An antibody Fv against a Sutterellaceae ribbon-helix-helix antitoxin

The starting design is an antibody Fv modelled on a ribbon-helix-helix domain protein from Sutterellaceae, the antitoxin component of a toxin-antitoxin system. All structures and binding effects here are computed, and none is measured.

Target, possibly one domain of the protein: MRRDLVTQVIVEWADGEVDNFATPFEAERYINAMLDELDVPTRAWLEDMAGNKKWDYDIVEDDDGVIRLID

Starting design: VH: EVQLVQSGAEVKKPGSSVKVSCKASGGNFRKSRFSWVRQAPGQGLEWMGAIPVKIDFINYAQKFQGRVTITADESTSTAYMELSSLRSEDTAVYYCARRATKEEPGLYWGQGTLVTVSS VL: NFMLTQPHSVSESPGKTVTISCTRSSGKIGPYSVQWYQQRPGSAPTTVIYETNKRPSGVPDRFSGSIDSSSNSASLTISGLKTEDEADYYCQSHDTVLNAKVFGGGTKLTVL

Folding the sequences together gives this model.
Amino acid sequence: MRRDLVTQVIVEWADGEVDNFATPFEAERYINAMLDELDVPTRAWLEDMAGNKKWDYDIVEDDDGVIRLID
Amino acid sequence: EVQLVQSGAEVKKPGSSVKVSCKASGGNFRKSRFSWVRQAPGQGLEWMGAIPVKIDFINYAQKFQGRVTITADESTSTAYMELSSLRSEDTAVYYCARRATKEEPGLYWGQGTLVTVSS
Amino acid sequence: NFMLTQPHSVSESPGKTVTISCTRSSGKIGPYSVQWYQQRPGSAPTTVIYETNKRPSGVPDRFSGSIDSSSNSASLTISGLKTEDEADYYCQSHDTVLNAKVFGGGTKLTVL
Repeated sequence: MRRDLVTQVIVEWADGEVDNFATPFEAERYINAMLDELDVPTRAWLEDMAGNKKWDYDIVEDDDGVIRLID
Repeated sequence: EVQLVQSGAEVKKPGSSVKVSCKASGGNFRKSRFSWVRQAPGQGLEWMGAIPVKIDFINYAQKFQGRVTITADESTSTAYMELSSLRSEDTAVYYCARRATKEEPGLYWGQGTLVTVSS
Repeated sequence: NFMLTQPHSVSESPGKTVTISCTRSSGKIGPYSVQWYQQRPGSAPTTVIYETNKRPSGVPDRFSGSIDSSSNSASLTISGLKTEDEADYYCQSHDTVLNAKVFGGGTKLTVL
């Protein structure tokens, strides 16, 4: 990925904490790994490197109970 | 109930390293996330970095990148912060803090570890 | 990256109300959550407000938090001020550009 196209996935949790991830795949991996200890996130969205929101993800649970970020 | 007990105060010479420990009791250590925050004498709080124990997403503040190493040891339920190439400006109280979980809301703080860097 | 600016000190009499501001220097303070920490002398910080306006268990309801978009600031309000509230107070938010937690400079509250 070229540097001028770099974006980040932002995840907001029920306790108000915010975490960044390089990709939605990495975000999903983290979210699912932490489900036993954290609530499902309340929001997730994409930001550019200047902090501008580009779009929201829907947070859904698939048939296997896995949390997915859907654009 | 989560409790965080940090290692004792240290006196260090410039150029050396310090490793501060933070032993956690209560809660689920593997599912925990730890932050390290420091406070120079008479100054405010400064975030240094964070580690989720379960997965490799260690995050360092840019100011400390290359000098700080944050680790966690599940077998002893202990988080560590190591700061290298110490300078007098690194004199501070170093705190560990544990993020809230479903079962244990609120941010839990250790008692602090004074590190004094002097010649 | 941005700074969170707090007044260096505030003072007020017991029983009165004090408001401590936390102004973000660039970018919008919402939509991000703001935390507030209390630090008494010689002690570790404790959380008094999380998620902008929520109190942890055991924190009295005279502590409240808010965000004002027009001034791009968060506020901690302490009503019915008690001498035990004398402490340093720090706001904290997340910098998504740097992926880092940012603390305000701290405010010393004196209760006279």

Binder residues are marked HC (heavy chain) or LC (light chain) and numbered sequentially along each chain; unmarked residues are the target's. CDR-H2 lies against the target helix around Tyr30 and Ala33. CDR-H3 reaches across an acidic surface, with HC Arg99 beside Asp15 and Asp19 and HC Lys102 along Leu35 to Asp39. The light chain covers neighboring strands, including Val18, Asn20, Trp45 and Glu47. Each round mutates the working design, the best one so far.

Round 1. HC Pro52Met replaces a CDR-H2 proline that rests on Tyr30. The variant is predicted to bind more weakly and is set aside. It cannot be placed reliably on the target, so contacts offer no explanation.

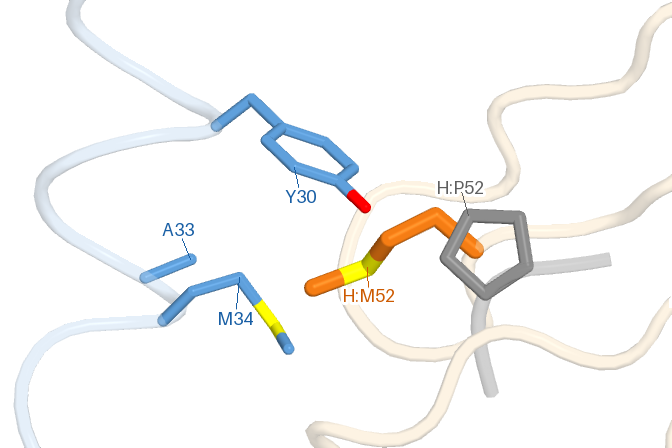
HC Pro52Met near Tyr30, Ala33 and Met34, with the old side chain gray, the new one orange and target residues blue. Here and below, any dashes link polar atoms that lie close in one sampled model; the text goes by what most predictions agree on, which may be fewer bonds.

Round 2. HC Arg99His changes a CDR-H3 arginine that lies against Trp13 and Glu17 and forms salt bridges with Asp15 and Asp19. Predicted binding is about the same, and arginine stays. Histidine keeps only the Glu17 contact, while HC Ala100 gains Asp15 and LC Glu51 gains Ala14. The salt bridges appear replaceable here, perhaps because nearby contacts compensate.

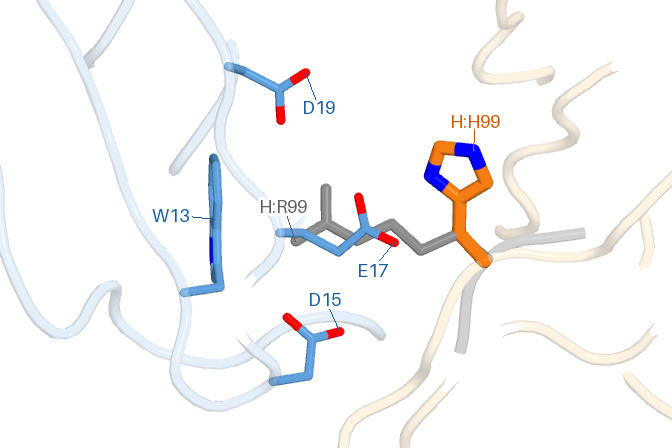
HC Arg99His with target Trp13, Asp15, Glu17 and Asp19.

Round 3. HC Phe57Leu removes a CDR-H2 ring that touches Phe21, Glu26 and Tyr30. The calculation is indifferent, and the mutation is not kept. Leucine finds no lasting contact, but CDR-H3 picks up Leu38 and Asp15, which may offset the loss.

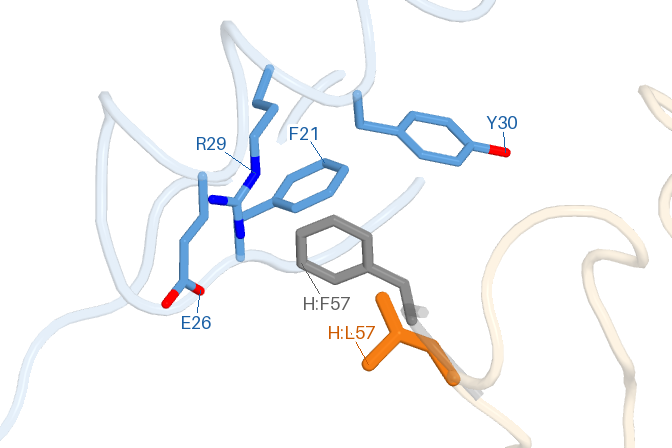
HC Phe57Leu with target Phe21, Glu26, Arg29 and Tyr30.

Round 4. HC Lys31Leu, LC His94Trp and LC Thr96Tyr go in together. The CDR-H1 lysine pairs with Asp36 and touches Glu37; in CDR-L3, the histidine contacts Val18 and Asn20, and the threonine Ile10, Asn20 and Glu47. The set is computed to be roughly neutral and is dropped. The pose shifts, putting leucine on Met34 and Glu37, tryptophan on Val18 and tyrosine on Gly51. Polar bonds seem to be traded for packing without net benefit.

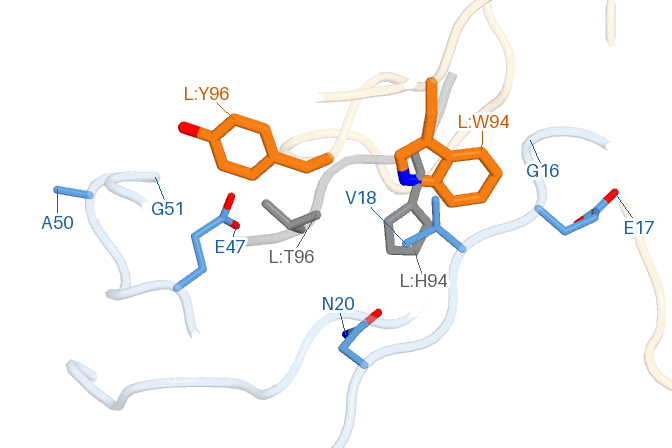
LC Thr96Tyr and LC His94Trp with target Val18, Asn20, Glu47 and Gly51.

Round 5. HC Lys54Leu is paired with LC Pro31Ser. The CDR-H2 lysine touches Ala33 and hydrogen-bonds to its backbone, while the CDR-L1 proline's backbone bonds to Arg43. The pair is predicted to bind more tightly and enters the working design. Leucine only grazes Ala33 and Met34, and serine keeps the Arg43 bond. Elsewhere, CDR-H2 loses some packing as HC Lys31 gains Met34, HC Arg33 gains Glu17 and HC Arg99 gains Leu38. This resettling may explain the gain, but neither mutation can be credited alone.

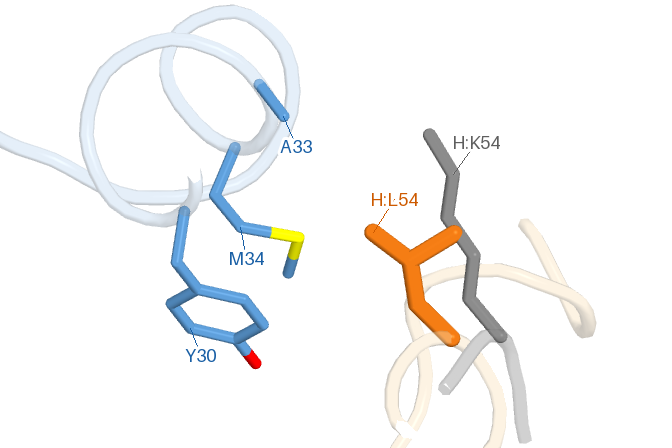
HC Lys54Leu with target Tyr30, Ala33 and Met34, the old binder overlaid on the new pose.

Round 6. HC Arg33Ala trims a CDR-H1 arginine that forms salt bridges with Glu17 and Asp19. The mutation is favored by the calculation and carried forward. Alanine has no persistent contact, but HC Leu54 settles onto Met34 and LC Asn99 onto Asn20. Possibly, burying a long charged side chain beside acids already engaged by HC Arg99 costs more than it returns.

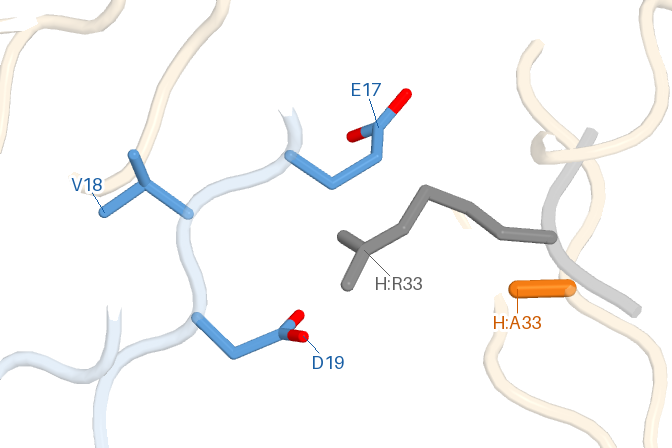
HC Arg33Ala with target Glu17, Val18 and Asp19.

Round 7. HC Arg99Leu, HC Ala100Val and HC Leu107Phe make CDR-H3 more hydrophobic. The arginine contacts Trp13, Leu38 and the acidic cluster of Asp15, Glu17 and Asp19; the alanine touches Asp15, and the leucine brushes Glu17. This variant is predicted to bind far worse and is discarded. No dependable pose emerges. Nonpolar bulk against carboxylates is a plausible cause, though the mutations cannot be separated.

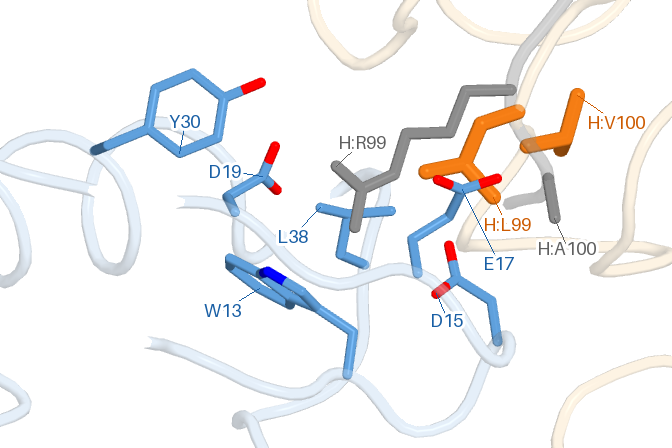
HC Arg99Leu and HC Ala100Val overlaid on the earlier pose, with target Trp13, Asp15, Glu17 and Asp19.

Round 8. HC Lys31Tyr replaces a lysine that pairs with Asp36, bonds to the Ala33 backbone and touches Met34 and Glu37. Computed binding hardly moves, so lysine remains. Tyrosine retains only the packing on Met34 and Glu37, suggesting that charge matters little here.

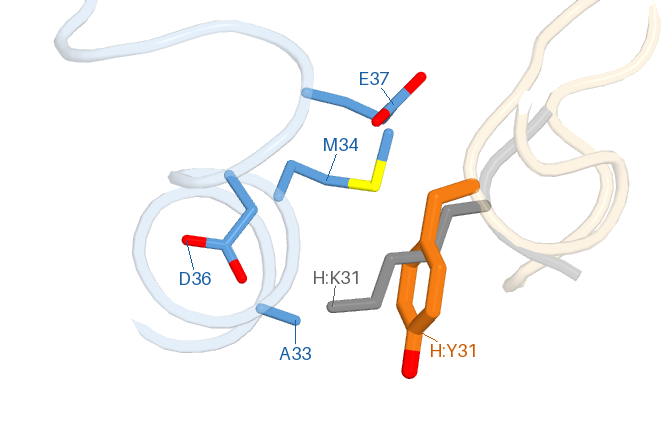
HC Lys31Tyr with target Ala33, Met34, Asp36 and Glu37.

Round 9. HC Arg99Asp reverses the charge that faces Asp15, Glu17 and Asp19. It is predicted to destabilize the complex greatly and is not adopted. The binder's placement becomes uncertain, but repulsion from the acidic cluster is the likely cause.

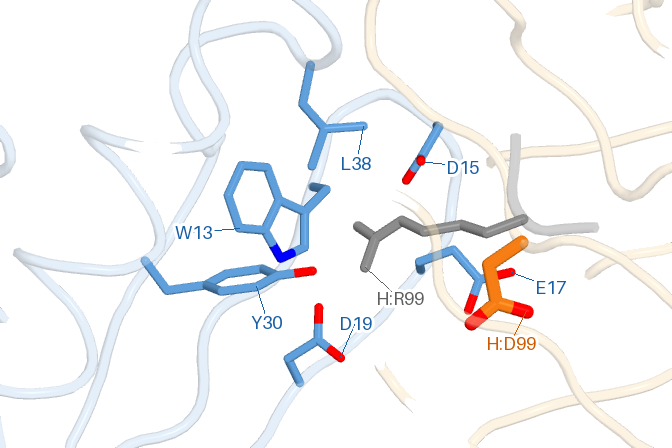
HC Arg99Asp overlaid on the earlier pose, with target Asp15, Glu17 and Asp19.

Round 10. HC Leu54Arg puts a positive charge where leucine rests on Met34. The change is computed to be unfavorable, and leucine stays. Arginine holds no stable contact, and HC Lys102 loses its bond to the Leu35 backbone. This nonpolar spot on the helix probably suits a hydrophobic side chain better.

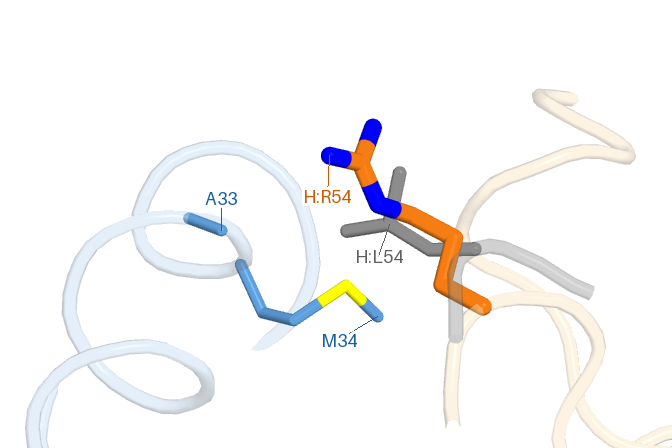
HC Leu54Arg with target Ala33 and Met34.

Round 11. HC Ala100Gly removes the methyl group from a CDR-H3 residue touching Asp15. The variant is predicted to bind much more tightly and becomes the working design. Glycine just skims Asp15 and Leu38, HC Phe57 gains Asn20, and HC Leu54 leaves Met34. These small changes do not explain so large an effect; glycine may relieve crowding or allow an easier loop conformation.

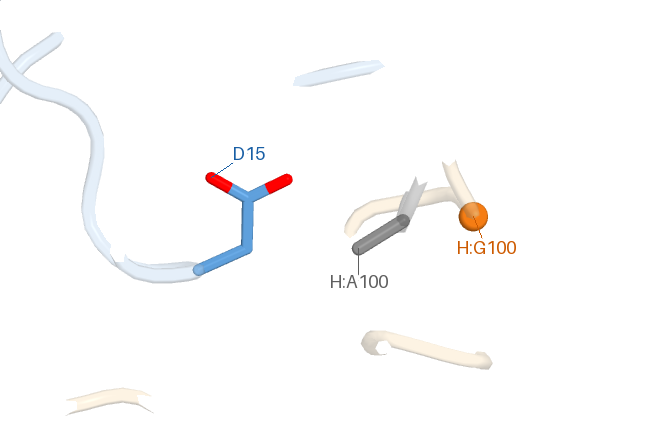
HC Ala100Gly with target Asp15.

Round 12. HC Arg99Tyr puts an aromatic ring where arginine meets Trp13, Leu38 and the acidic cluster. It is strongly disfavored by the calculation, and arginine is retained. There is no trustworthy pose to inspect. Since histidine is tolerated in round 2, albeit in an earlier background, tyrosine's larger ring may matter as well as the lost charge.

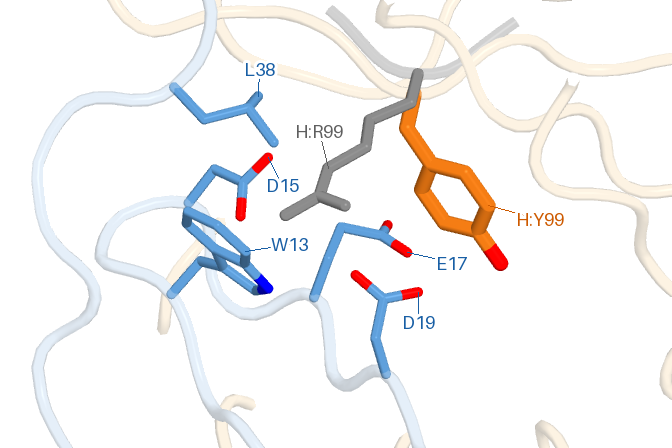
HC Arg99Tyr overlaid on the earlier pose, with target Trp13, Asp15, Asp19 and Leu38.

Round 13. HC Lys31Arg, HC Ile55Tyr and LC Thr96Tyr are combined. The lysine pairs with Asp36 on the helix, the CDR-H2 isoleucine sits on Phe21 and Tyr30, and the threonine touches Ile10 and bonds to Gln8 and Glu47. The combination is predicted to bind far more weakly and is dropped. It has no reliable pose. The tyrosines may crowd the interface, but no single mutation can be blamed.

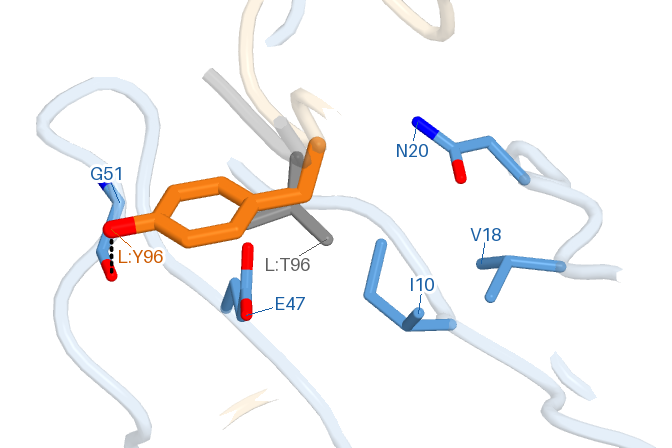
LC Thr96Tyr with target Ile10, Val18, Asn20 and Glu47.

Round 14. HC Pro52Met is tried in the current working design, where proline again touches Tyr30. Predicted binding is essentially unchanged, and proline stays. Methionine reaches Asp19, Phe21 and Tyr30, perhaps offset by lost hydrogen bonds from HC Asn59 to Asn20 and HC Lys102 to Leu35. The contrast with round 1 suggests that its effect depends on the surrounding sequence.

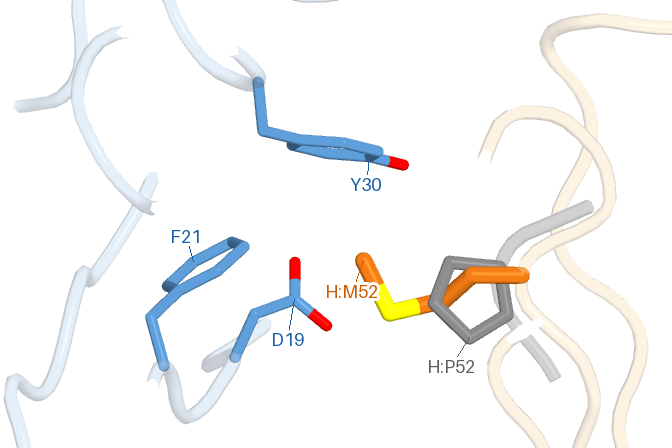
HC Pro52Met with target Asp19, Phe21 and Tyr30.

Round 15. HC Arg99Trp, HC Leu107Asn and LC Val97Trp alter CDR-H3 and CDR-L3. The arginine engages the acidic cluster, the leucine lightly meets Glu17, and the valine grazes Met49 to Gly51. The set is computed to be highly unfavorable and is discarded. No clear pose results. A large ring at HC position 99 would echo round 12, though the other mutations may contribute.

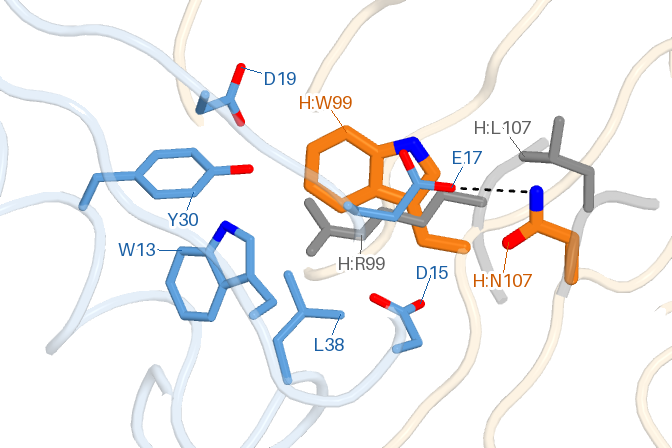
HC Arg99Trp and HC Leu107Asn with target Trp13, Asp15, Glu17 and Asp19.

Round 16. HC Ala33Thr enlarges a CDR-H1 residue that has no regular partner on the target. The variant is predicted to bind about equally well, so alanine is kept. Threonine only brushes Tyr30, consistent with a position where being small is enough.

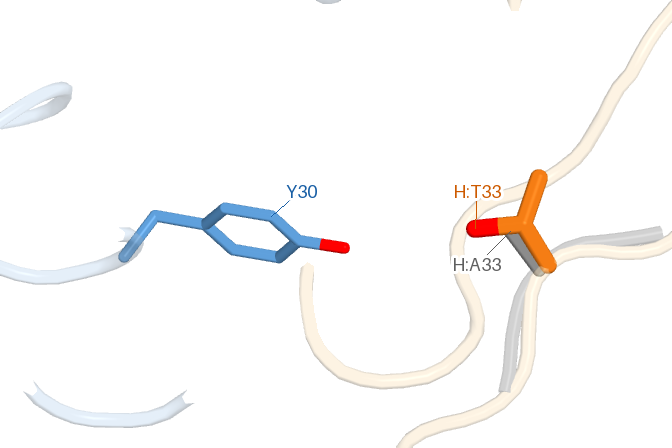
HC Ala33Thr with target Tyr30.

Round 17. HC Pro52Met, HC Thr101Arg and LC Glu51His go in together. The proline rests on Tyr30, the CDR-H3 threonine scarcely reaches Glu37, and the CDR-L2 glutamate touches Ala14. Together they are predicted to stabilize the complex and are kept. Methionine covers Asp19, Phe21 and Tyr30, arginine forms a salt bridge with Glu37 and bonds to the Asp36 backbone, and histidine lies along Ala14 to Gly16. Methionine alone is neutral in round 14, so the gain probably involves one or both charge changes, each suited to an acidic surface.

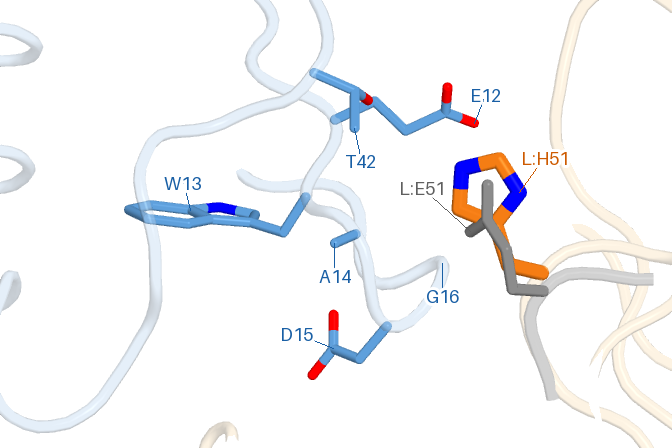
LC Glu51His with target Ala14, Asp15 and Gly16.

The round 17 design is the best overall and is predicted to bind far better than the start, with a confidently modelled interface. It carries HC Arg33Ala, HC Pro52Met, HC Lys54Leu, HC Ala100Gly, HC Thr101Arg, LC Pro31Ser and LC Glu51His.

Final design: VH: EVQLVQSGAEVKKPGSSVKVSCKASGGNFRKSAFSWVRQAPGQGLEWMGAIMVLIDFINYAQKFQGRVTITADESTSTAYMELSSLRSEDTAVYYCARRGRKEEPGLYWGQGTLVTVSS VL: NFMLTQPHSVSESPGKTVTISCTRSSGKIGSYSVQWYQQRPGSAPTTVIYHTNKRPSGVPDRFSGSIDSSSNSASLTISGLKTEDEADYYCQSHDTVLNAKVFGGGTKLTVL

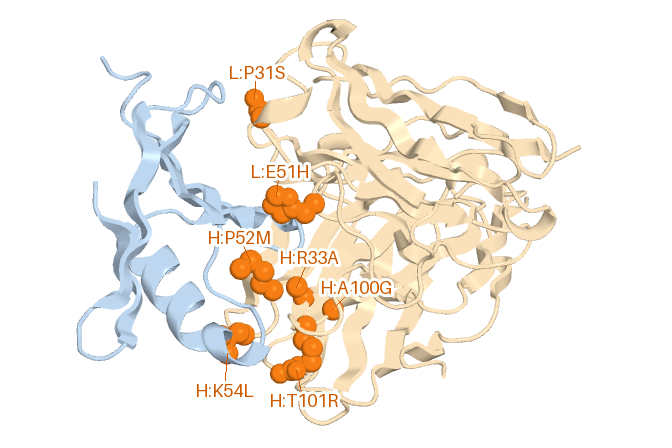
The whole final complex, with the target pale blue, the binder pale orange and side chains that differ from the start as orange spheres.

Against this target, the predictions favor a positively charged CDR-H3 containing a glycine: HC Arg99 at Asp15 and Asp19, HC Gly100 next to it, and HC Arg101 and HC Lys102 around Glu37. Hydrophobic CDR-H2 residues, HC Met52, HC Leu54 and HC Ile55, cover Tyr30 and Met34. On the strands, aromatic LC Tyr32 rests on Trp45 and joins the small, polar LC Thr96 in hydrogen-bonding to Glu47, while LC Lys101 pairs with Glu17.

Positive charge is not favored everywhere. The calculations prefer a small residue to arginine at HC position 33 and leucine to arginine at HC position 54, while HC positions 31 and 57 tolerate some change. Above all, they argue against aspartate or a large aromatic ring at HC position 99 and, less certainly, against added hydrophobic bulk in that loop.